Interviewer: The binder covers a mostly helical surface of a bacterial Ppx/GppA phosphatase domain-containing protein, where charged side chains surround hydrophobic spots.

The target is: MTEQGHETLLLSLGDSQSRVQITGADGVSQTFSLALGLNAMTPGPFRRDPPTPLELEQAIMVVEDALMPLAAHIQPHPLIQLHSPVPLAGGLGSHELNRESIERLFGQLVAMVEGDPLAAAQLPRDRRFAATLLILREWMHHLGAERVQLLP

The starting nanobody, numbered sequentially, is: QVQLVESGGGLVQAGGSLRLSCAASGRLFRFYAIGWFRQAPGKEREFVAAIAWRDGSTYYADSVKGRFTISRDNAKNTVYLQMNSLKPEDTAVYYCAASFSYDLFPEEDWYRYWGQGTQVTVSS

Structure prediction before any mutation:
Amino acid sequence: MTEQGHETLLLSLGDSQSRVQITGADGVSQTFSLALGLNAMTPGPFRRDPPTPLELEQAIMVVEDALMPLAAHIQPHPLIQLHSPVPLAGGLGSHELNRESIERLFGQLVAMVEGDPLAAAQLPRDRRFAATLLILREWMHHLGAERVQLLP
Amino acid sequence: QVQLVESGGGLVQAGGSLRLSCAASGRLFRFYAIGWFRQAPGKEREFVAAIAWRDGSTYYADSVKGRFTISRDNAKNTVYLQMNSLKPEDTAVYYCAASFSYDLFPEEDWYRYWGQGTQVTVSS
């Protein structure tokens, strides 16, 4: 059992920029703006639905570059709360997901991007869905987050 | 798509060594983990070891820890499994496989792409 409160990281995704609010265990919050958004995943937006494999590879680096300056302000293993204009939960049926579920969903995204018709039948082809999932997955991985709450 | 080709299998005496290679090609493979699995006749396929492409982190099954070493050569797009102190119980077809996750999960269902396998036989 942990005796300390968890940091909470509210990630609010926009089209060209996003906000991150970090609330410490003491209740004190910091807010940052990022030049990262659902239309800013490469040099510009994803151009296909779903994105191409190359676009996805480039976007991973963009997301990491946006995260690294903030990582020093974030304690390991935060609770991530996600607000996105594109819901991940629309087809998932849950408001809270663990890291394993997000990794499996990301694997299905990769399969769809690589042309697997079974994966394409089970996921939205929408480029903004891909962007939302990629941002979340990379942030959970690099921050060691074990859970995400999907906010309306 | 990721394509994987194993090589380096063969016949070796107990106590000997072999080095297996897994040549990887295709889009996105560098954002995956590569694992080795093995299947002895009449047994279920079992996890051996895995390595993450990006940061080089590794994970080993208990049965091979200390004897086997997984490594990567990013320039050659190749993952190696160095197998030392081989025992007859290590006799199996060895498969490399690519996972869609950064995490080094040992369960087969995380691994989307599989090589053809290479036979390793360890004689008494």
């Amino acid at each position: 059992m942990t005796e300390q409160g968890h940091e909470t990281l509210l990630l609010s995704l926009g089209d060209s920029q996003s906000r991150v609010q970090i609330t410490g265990a003491d209740g004190v919050s910091q807010t940052f703006s990022l030049a990262l958004g659902l239309n800013a995943m490469t040099p510009g937006p994803f151009r296909r639905d779903p994105p191409t494999p190359l676009e996805l590879e480039q976007a991973i680096m963009v997301v990491e570059d946006a995260l690294m300056p903030l990582a020093a302000h974030i304690q390991p293993h935060p609770l991530i709360q996600l607000h996105s204009p594109v819901p991940l939960a629309g087809g998932l049926g849950s408001h809270e997901l663990n890291r394993e579920s997000i990794e499996r969903l990301f694997g299905q995204l990769v399969a769809m991007v690589e042309g697997d018709p079974l994966a394409a039948a089970q996921l939205p082809r929408d480029r903004r869905f891909a962007a939302t999932l990629l941002i979340l997955r990379e942030w959970m991985h690099h921050l060691g987050a074990e859970r995400v709450q999907l906010l309306p | 798509q990721v394509q994987l080709v194993e090589s380096g299998g063969g016949l070796v005496q107990a106590g000997g060594s072999l080095r297996l290679s897994c040549a990887a090609s295709g889009r996105l493979f560098r954002f995956y983990a590569i694992g080795w699995f093995r299947q002895a006749p009449g047994k279920e396929r079992e996890f051996v070891a895995a390595i993450a492409w990006r940061d080089g982190s590794t994970y080993y099954a208990d049965s091979v820890k200390g004897r086997f070493t997984i490594s990567r050569d990013n320039a050659k797009n190749t993952v190696y499994l160095q197998m030392n102190s081989l025992k007859p119980e290590d006799t199996a077809v060895y498969y490399c496989a690519a996972s869609f996750s950064y995490d080094l999960f040992p369960e087969e269902d995380w691994y989307r792409y599989w090589g053809q396998g290479t036979q390793v036989t360890v004689s008494s």

Designer: All structures and binding outcomes here are computed, not measured.

Interviewer: What does R54L do? This CDR2 arginine forms a salt bridge with target Glu64.

Designer: The score is essentially unchanged. Leucine finds no lasting contact, so the bridge seems dispensable.

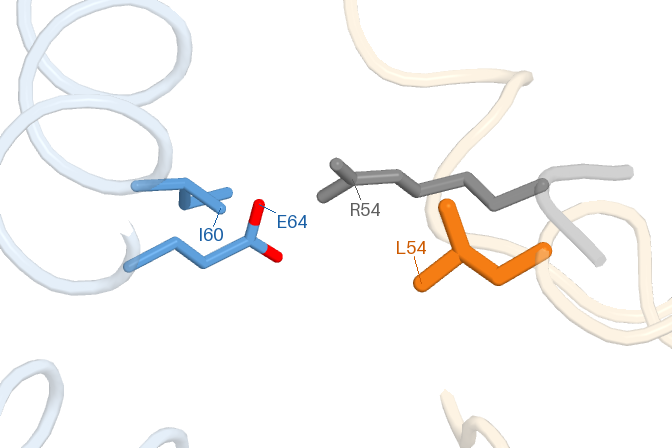
R54L near target Ile60 and Glu64, with the old side chain gray, the new orange and target residues blue. These views use one predicted model apiece and draw its polar contacts as dashes; the text counts only contacts that most of the models share.

Interviewer: And S101G, in CDR3, where serine hydrogen-bonds to target Glu103?

Designer: Predicted binding holds level. Glycine only grazes target Glu103 and Arg137, suggesting the hydroxyl adds little.

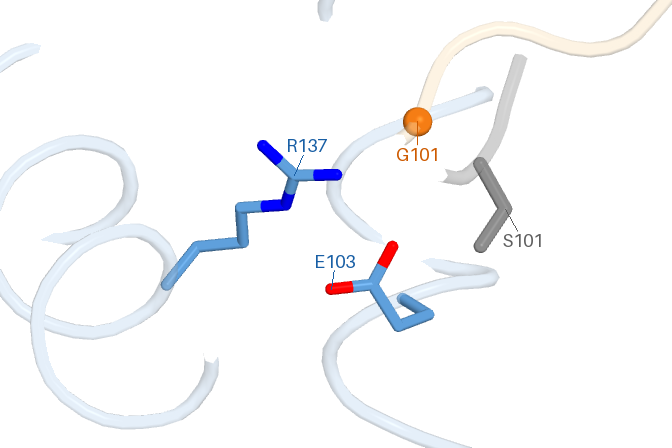
S101G beside target Glu103 and Arg137.

Interviewer: Binder Asp103 pairs with target Arg99 but lies near the like-charged target Glu103. What about D103A?

Designer: It is predicted to impair binding. No reliable pose emerges; the salt bridge probably outweighs the repulsion.

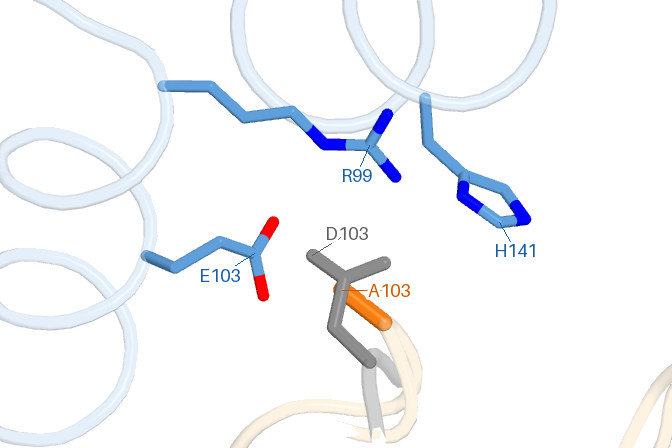
D103A with target Arg99, Glu103 and His141.

Interviewer: D55E lengthens a CDR2 residue with no steady target contact.

Designer: The modelled interface improves, making this the current lead. Glutamate hydrogen-bonds to target His141, presumably thanks to its extra methylene.

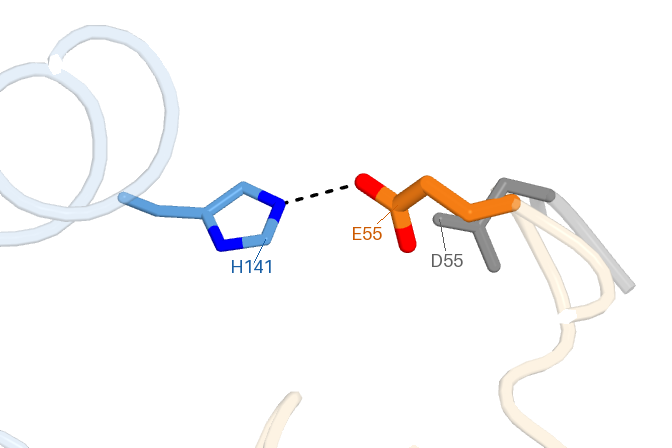
D55E and target His141.

Interviewer: In CDR1, Leu28 rests against target Pro53, Glu57 and Glu114, and its backbone bonds to Glu57. How does L28I fare?

Designer: It is inferior by the score. Isoleucine merely brushes target Leu56 and Glu114, and binder Arg27 leaves target Pro53. Branching nearer the backbone may fit poorly.

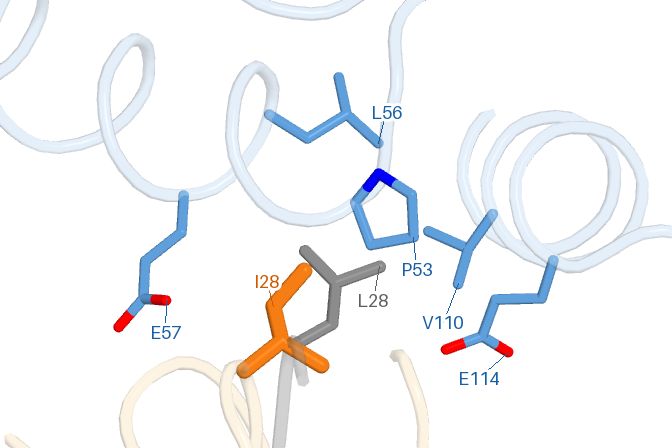
L28I among target Pro53, Leu56, Glu57 and Glu114.

Interviewer: L28D/F29L/F100W changes that leucine, the noncontacting Phe29, and CDR3's Phe100, which touches target Gly107 and bonds through its backbone to target Arg137.

Designer: The calculation shows no real preference. Asp28 and Leu29 make no stable contact. Trp100 keeps the backbone bond, covers target Phe106 and Gly107, and bonds to target Glu103's backbone. Binder Arg27 and Arg112 gain bridges to target Glu114, so gains may offset losses.

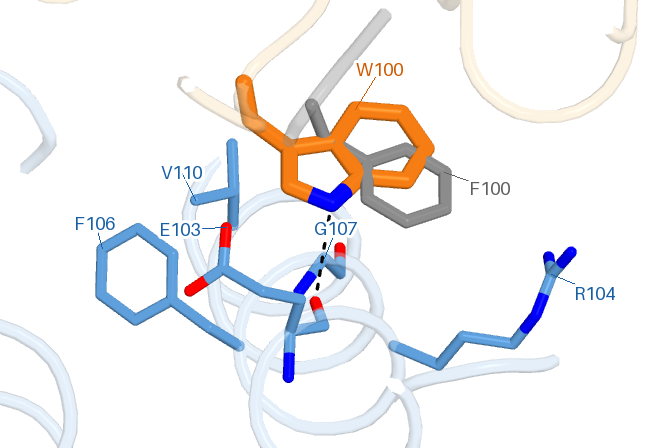
F100W with target Glu103, Phe106 and Gly107.

Interviewer: Consider Y102A/D103W/W110E, all in CDR3. Tyr102 lies against target Arg137, Glu138 and His141, bonding to Glu138 and, by its backbone, to target Glu103. Asp103 bridges to target Arg99, and Trp110 covers target Glu100, Glu103 and Arg104.

Designer: It is strongly disfavored by the calculation, with no dependable pose. Losing the original rings and the bridge together is probably too much, though the blame cannot be divided.

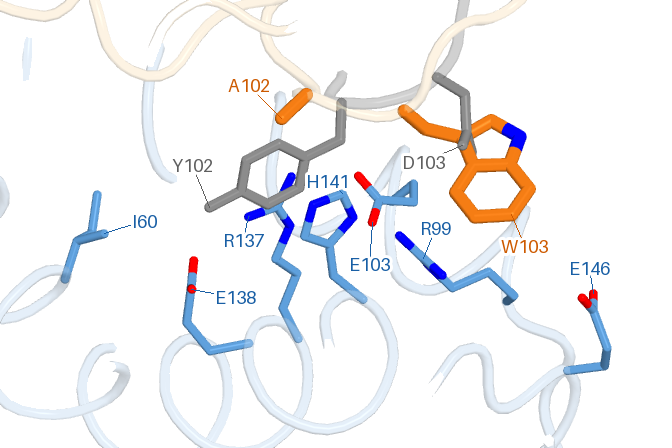
Y102A/D103W near target Arg99, Arg137, Glu138 and His141.

Interviewer: What of F31Y/A52N/F105Y? Phe31 in CDR1 touches target Ile60, while Ala52 and Phe105 have no regular partners.

Designer: This variant is predicted to bind more tightly and becomes the current lead. Tyr31 meets target Glu57 as well as Ile60, Tyr105 skims target Glu100, and Asn52 stays unengaged. Tyrosine plausibly suits a mixed polar and hydrophobic patch, but no edit is isolated.

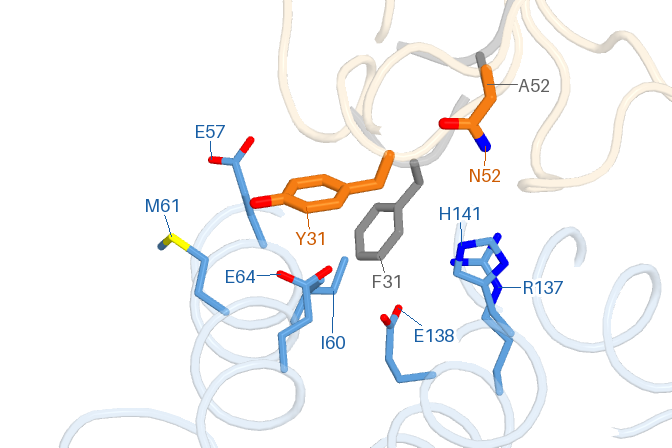
F31Y/A52N with target Glu57, Ile60 and His141.

Interviewer: In S101G/D103R/Y113F, the old serine bonds to target Glu103, the aspartate to target Arg99, and the CDR3 tyrosine to target Glu114.

Designer: The modelled interface deteriorates sharply. The pose shifts: Arg103's backbone bonds to target Glu114, Gly101 hardly touches anything, Phe113 disengages, and binder Glu55 loses target His141. S101G alone is neutral in an earlier background, so suspicion falls on the charge reversal beside target Arg99 or the missing tyrosine hydroxyl.

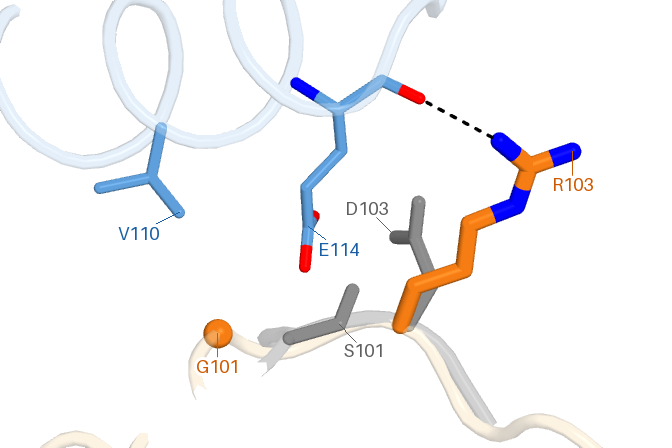
D103R/S101G near target Val110 and Glu114, with the old binder laid onto the new pose.

Interviewer: Arg27 in CDR1 contacts target Pro53 and Leu54 and pairs with target Glu57. What happens with R27P?

Designer: The score hardly moves. Proline retains only target Pro53, so the other contacts appear optional.

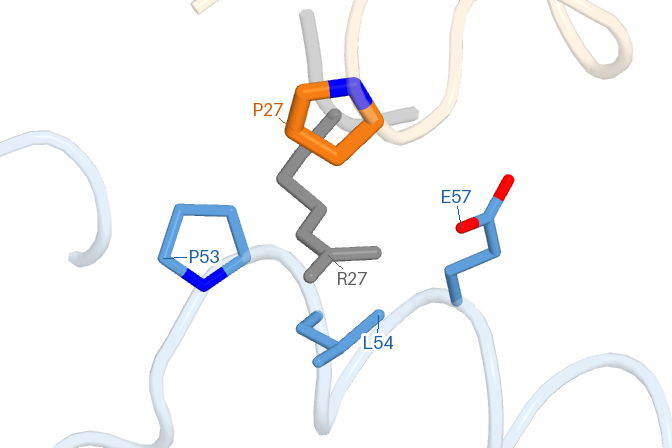
R27P beside target Pro53, Leu54 and Glu57.

Interviewer: And S101T/W110Y/Y113D? Ser101 bonds to target Glu103, Trp110 spans target Glu100, Glu103 and Arg104, and Tyr113 bonds to target Glu114.

Designer: Binding is predicted to weaken. Thr101 still touches target Glu103, and Tyr110 hydrogen-bonds to target Glu100 and Arg104. Asp113 puts a negative charge beside target Glu114, a likely cost, although the other edits may contribute.

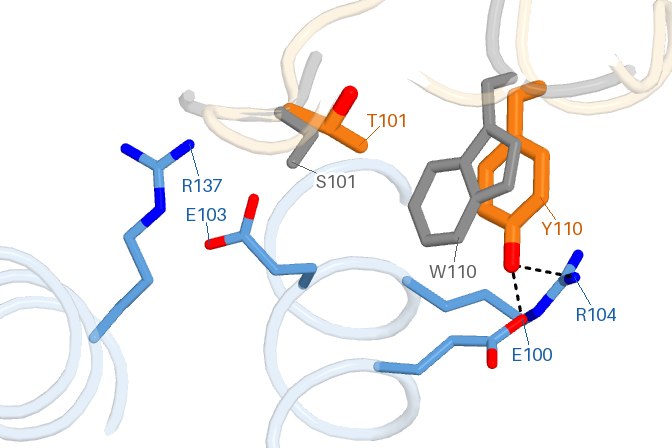
W110Y/S101T with target Glu100, Glu103 and Arg104.

Interviewer: N52S alters a CDR2 residue that has no consistent target partner.

Designer: It is superior by the score and becomes the current lead. Serine has no partner either. Hydrogen bonds from binder Phe100 and Ser101 disappear, as does binder Asp103's close approach to target Glu103. The contacts do not clearly explain the gain.

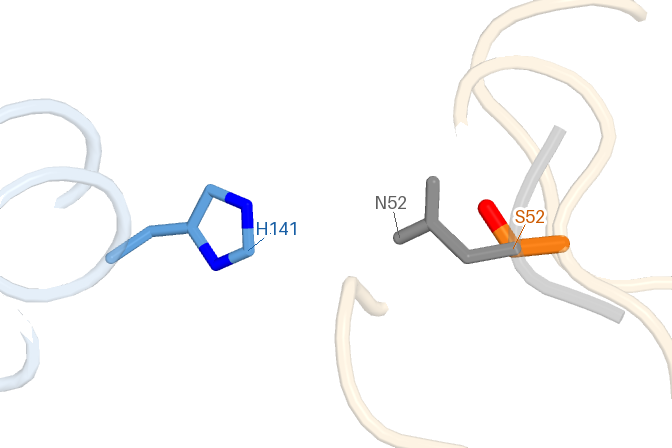
N52S and target His141.

Interviewer: Y102Q replaces the ring lying against target Arg137, Glu138 and His141.

Designer: Predicted binding is far weaker. Glutamine keeps only target His141, and binder Phe100 loses target Phe106 and Arg137. New salt bridges elsewhere fail to compensate. The tyrosine probably both anchors CDR3 and positions its neighbors.

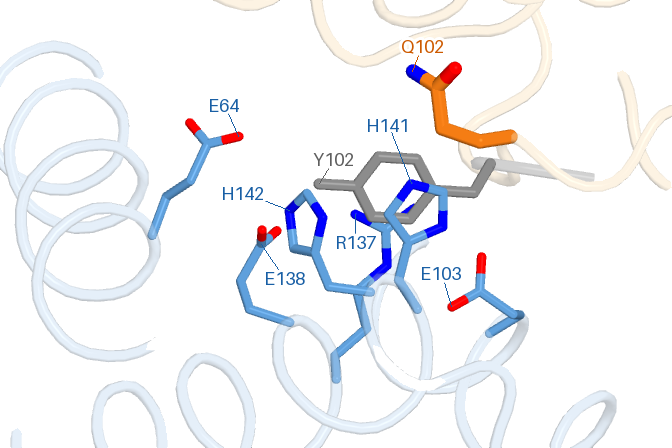
Y102Q among target Arg137, Glu138 and His141.

Interviewer: Take L28A/F100Q/Y105W. Leu28 touches target Pro53, Glu57 and Glu114; Phe100 now contacts target Phe106, Val110 and Arg137; Tyr105 grazes target Glu100 and Glu103.

Designer: The calculation heavily disfavors it. Ala28 scarcely reaches target Glu57, Gln100 loses target Phe106, and Trp105 leans on target Glu100. Lost hydrophobic packing is a plausible cause, but the edits are not separated.

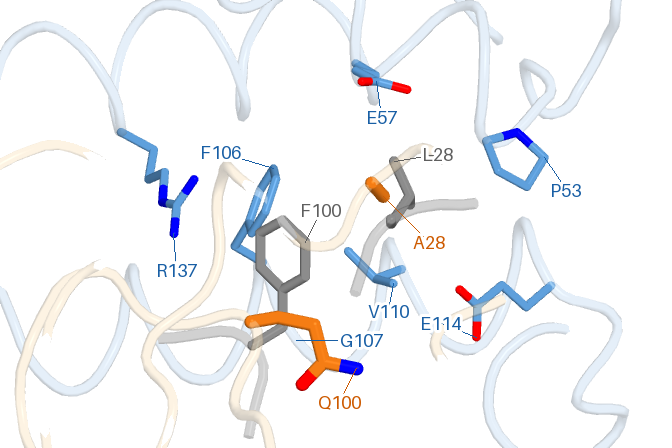
F100Q/L28A with target Glu57, Phe106 and Val110.

Interviewer: D103E lengthens the binder acid paired with target Arg99.

Designer: It is predicted to impair binding severely. Yet the bridge survives, and the glutamate adds a hydrogen bond to target His141. In CDR1, Leu28 loses target Pro53 and Glu114, and Tyr31 loses target Glu57. The extra length may displace the binder.

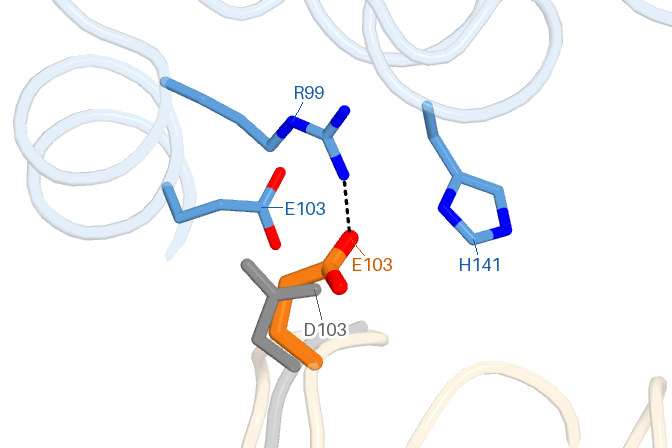
D103E with target Arg99, Glu103 and His141.

Interviewer: Which design comes out best overall?

Designer: The one carrying F31Y/A52S/D55E/F105Y. It is far superior to the start by the score, with a confidently predicted interface.

Its sequence is: QVQLVESGGGLVQAGGSLRLSCAASGRLFRYYAIGWFRQAPGKEREFVAAISWREGSTYYADSVKGRFTISRDNAKNTVYLQMNSLKPEDTAVYYCAASFSYDLYPEEDWYRYWGQGTQVTVSS

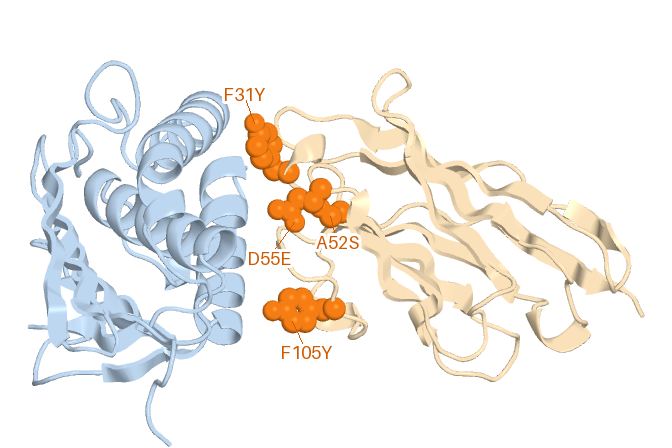
The final complex, target pale blue and binder pale orange, with side chains that differ from the start as orange spheres.

Interviewer: What does this target want from a binder?

Designer: The predictions favor a CDR3 anchored by Tyr102 against target Arg137, Glu138 and His141, and by the short acid Asp103 facing target Arg99. They also favor binder Glu55 reaching target His141, Leu28 over isoleucine, and Ser52 over asparagine.

Combined edits give more tentative support to an aromatic residue at binder position 100 against target Phe106, Tyr31 by target Glu57 and Ile60, Trp110 across target Glu100 and Arg104, and Tyr113 bonding to target Glu114. Binder positions 27, 54 and 101 tolerate the single edits tried.

The calculations argue against removing the ring from binder Tyr102, against shortening or lengthening binder Asp103, and, less firmly, against an acid at binder position 113.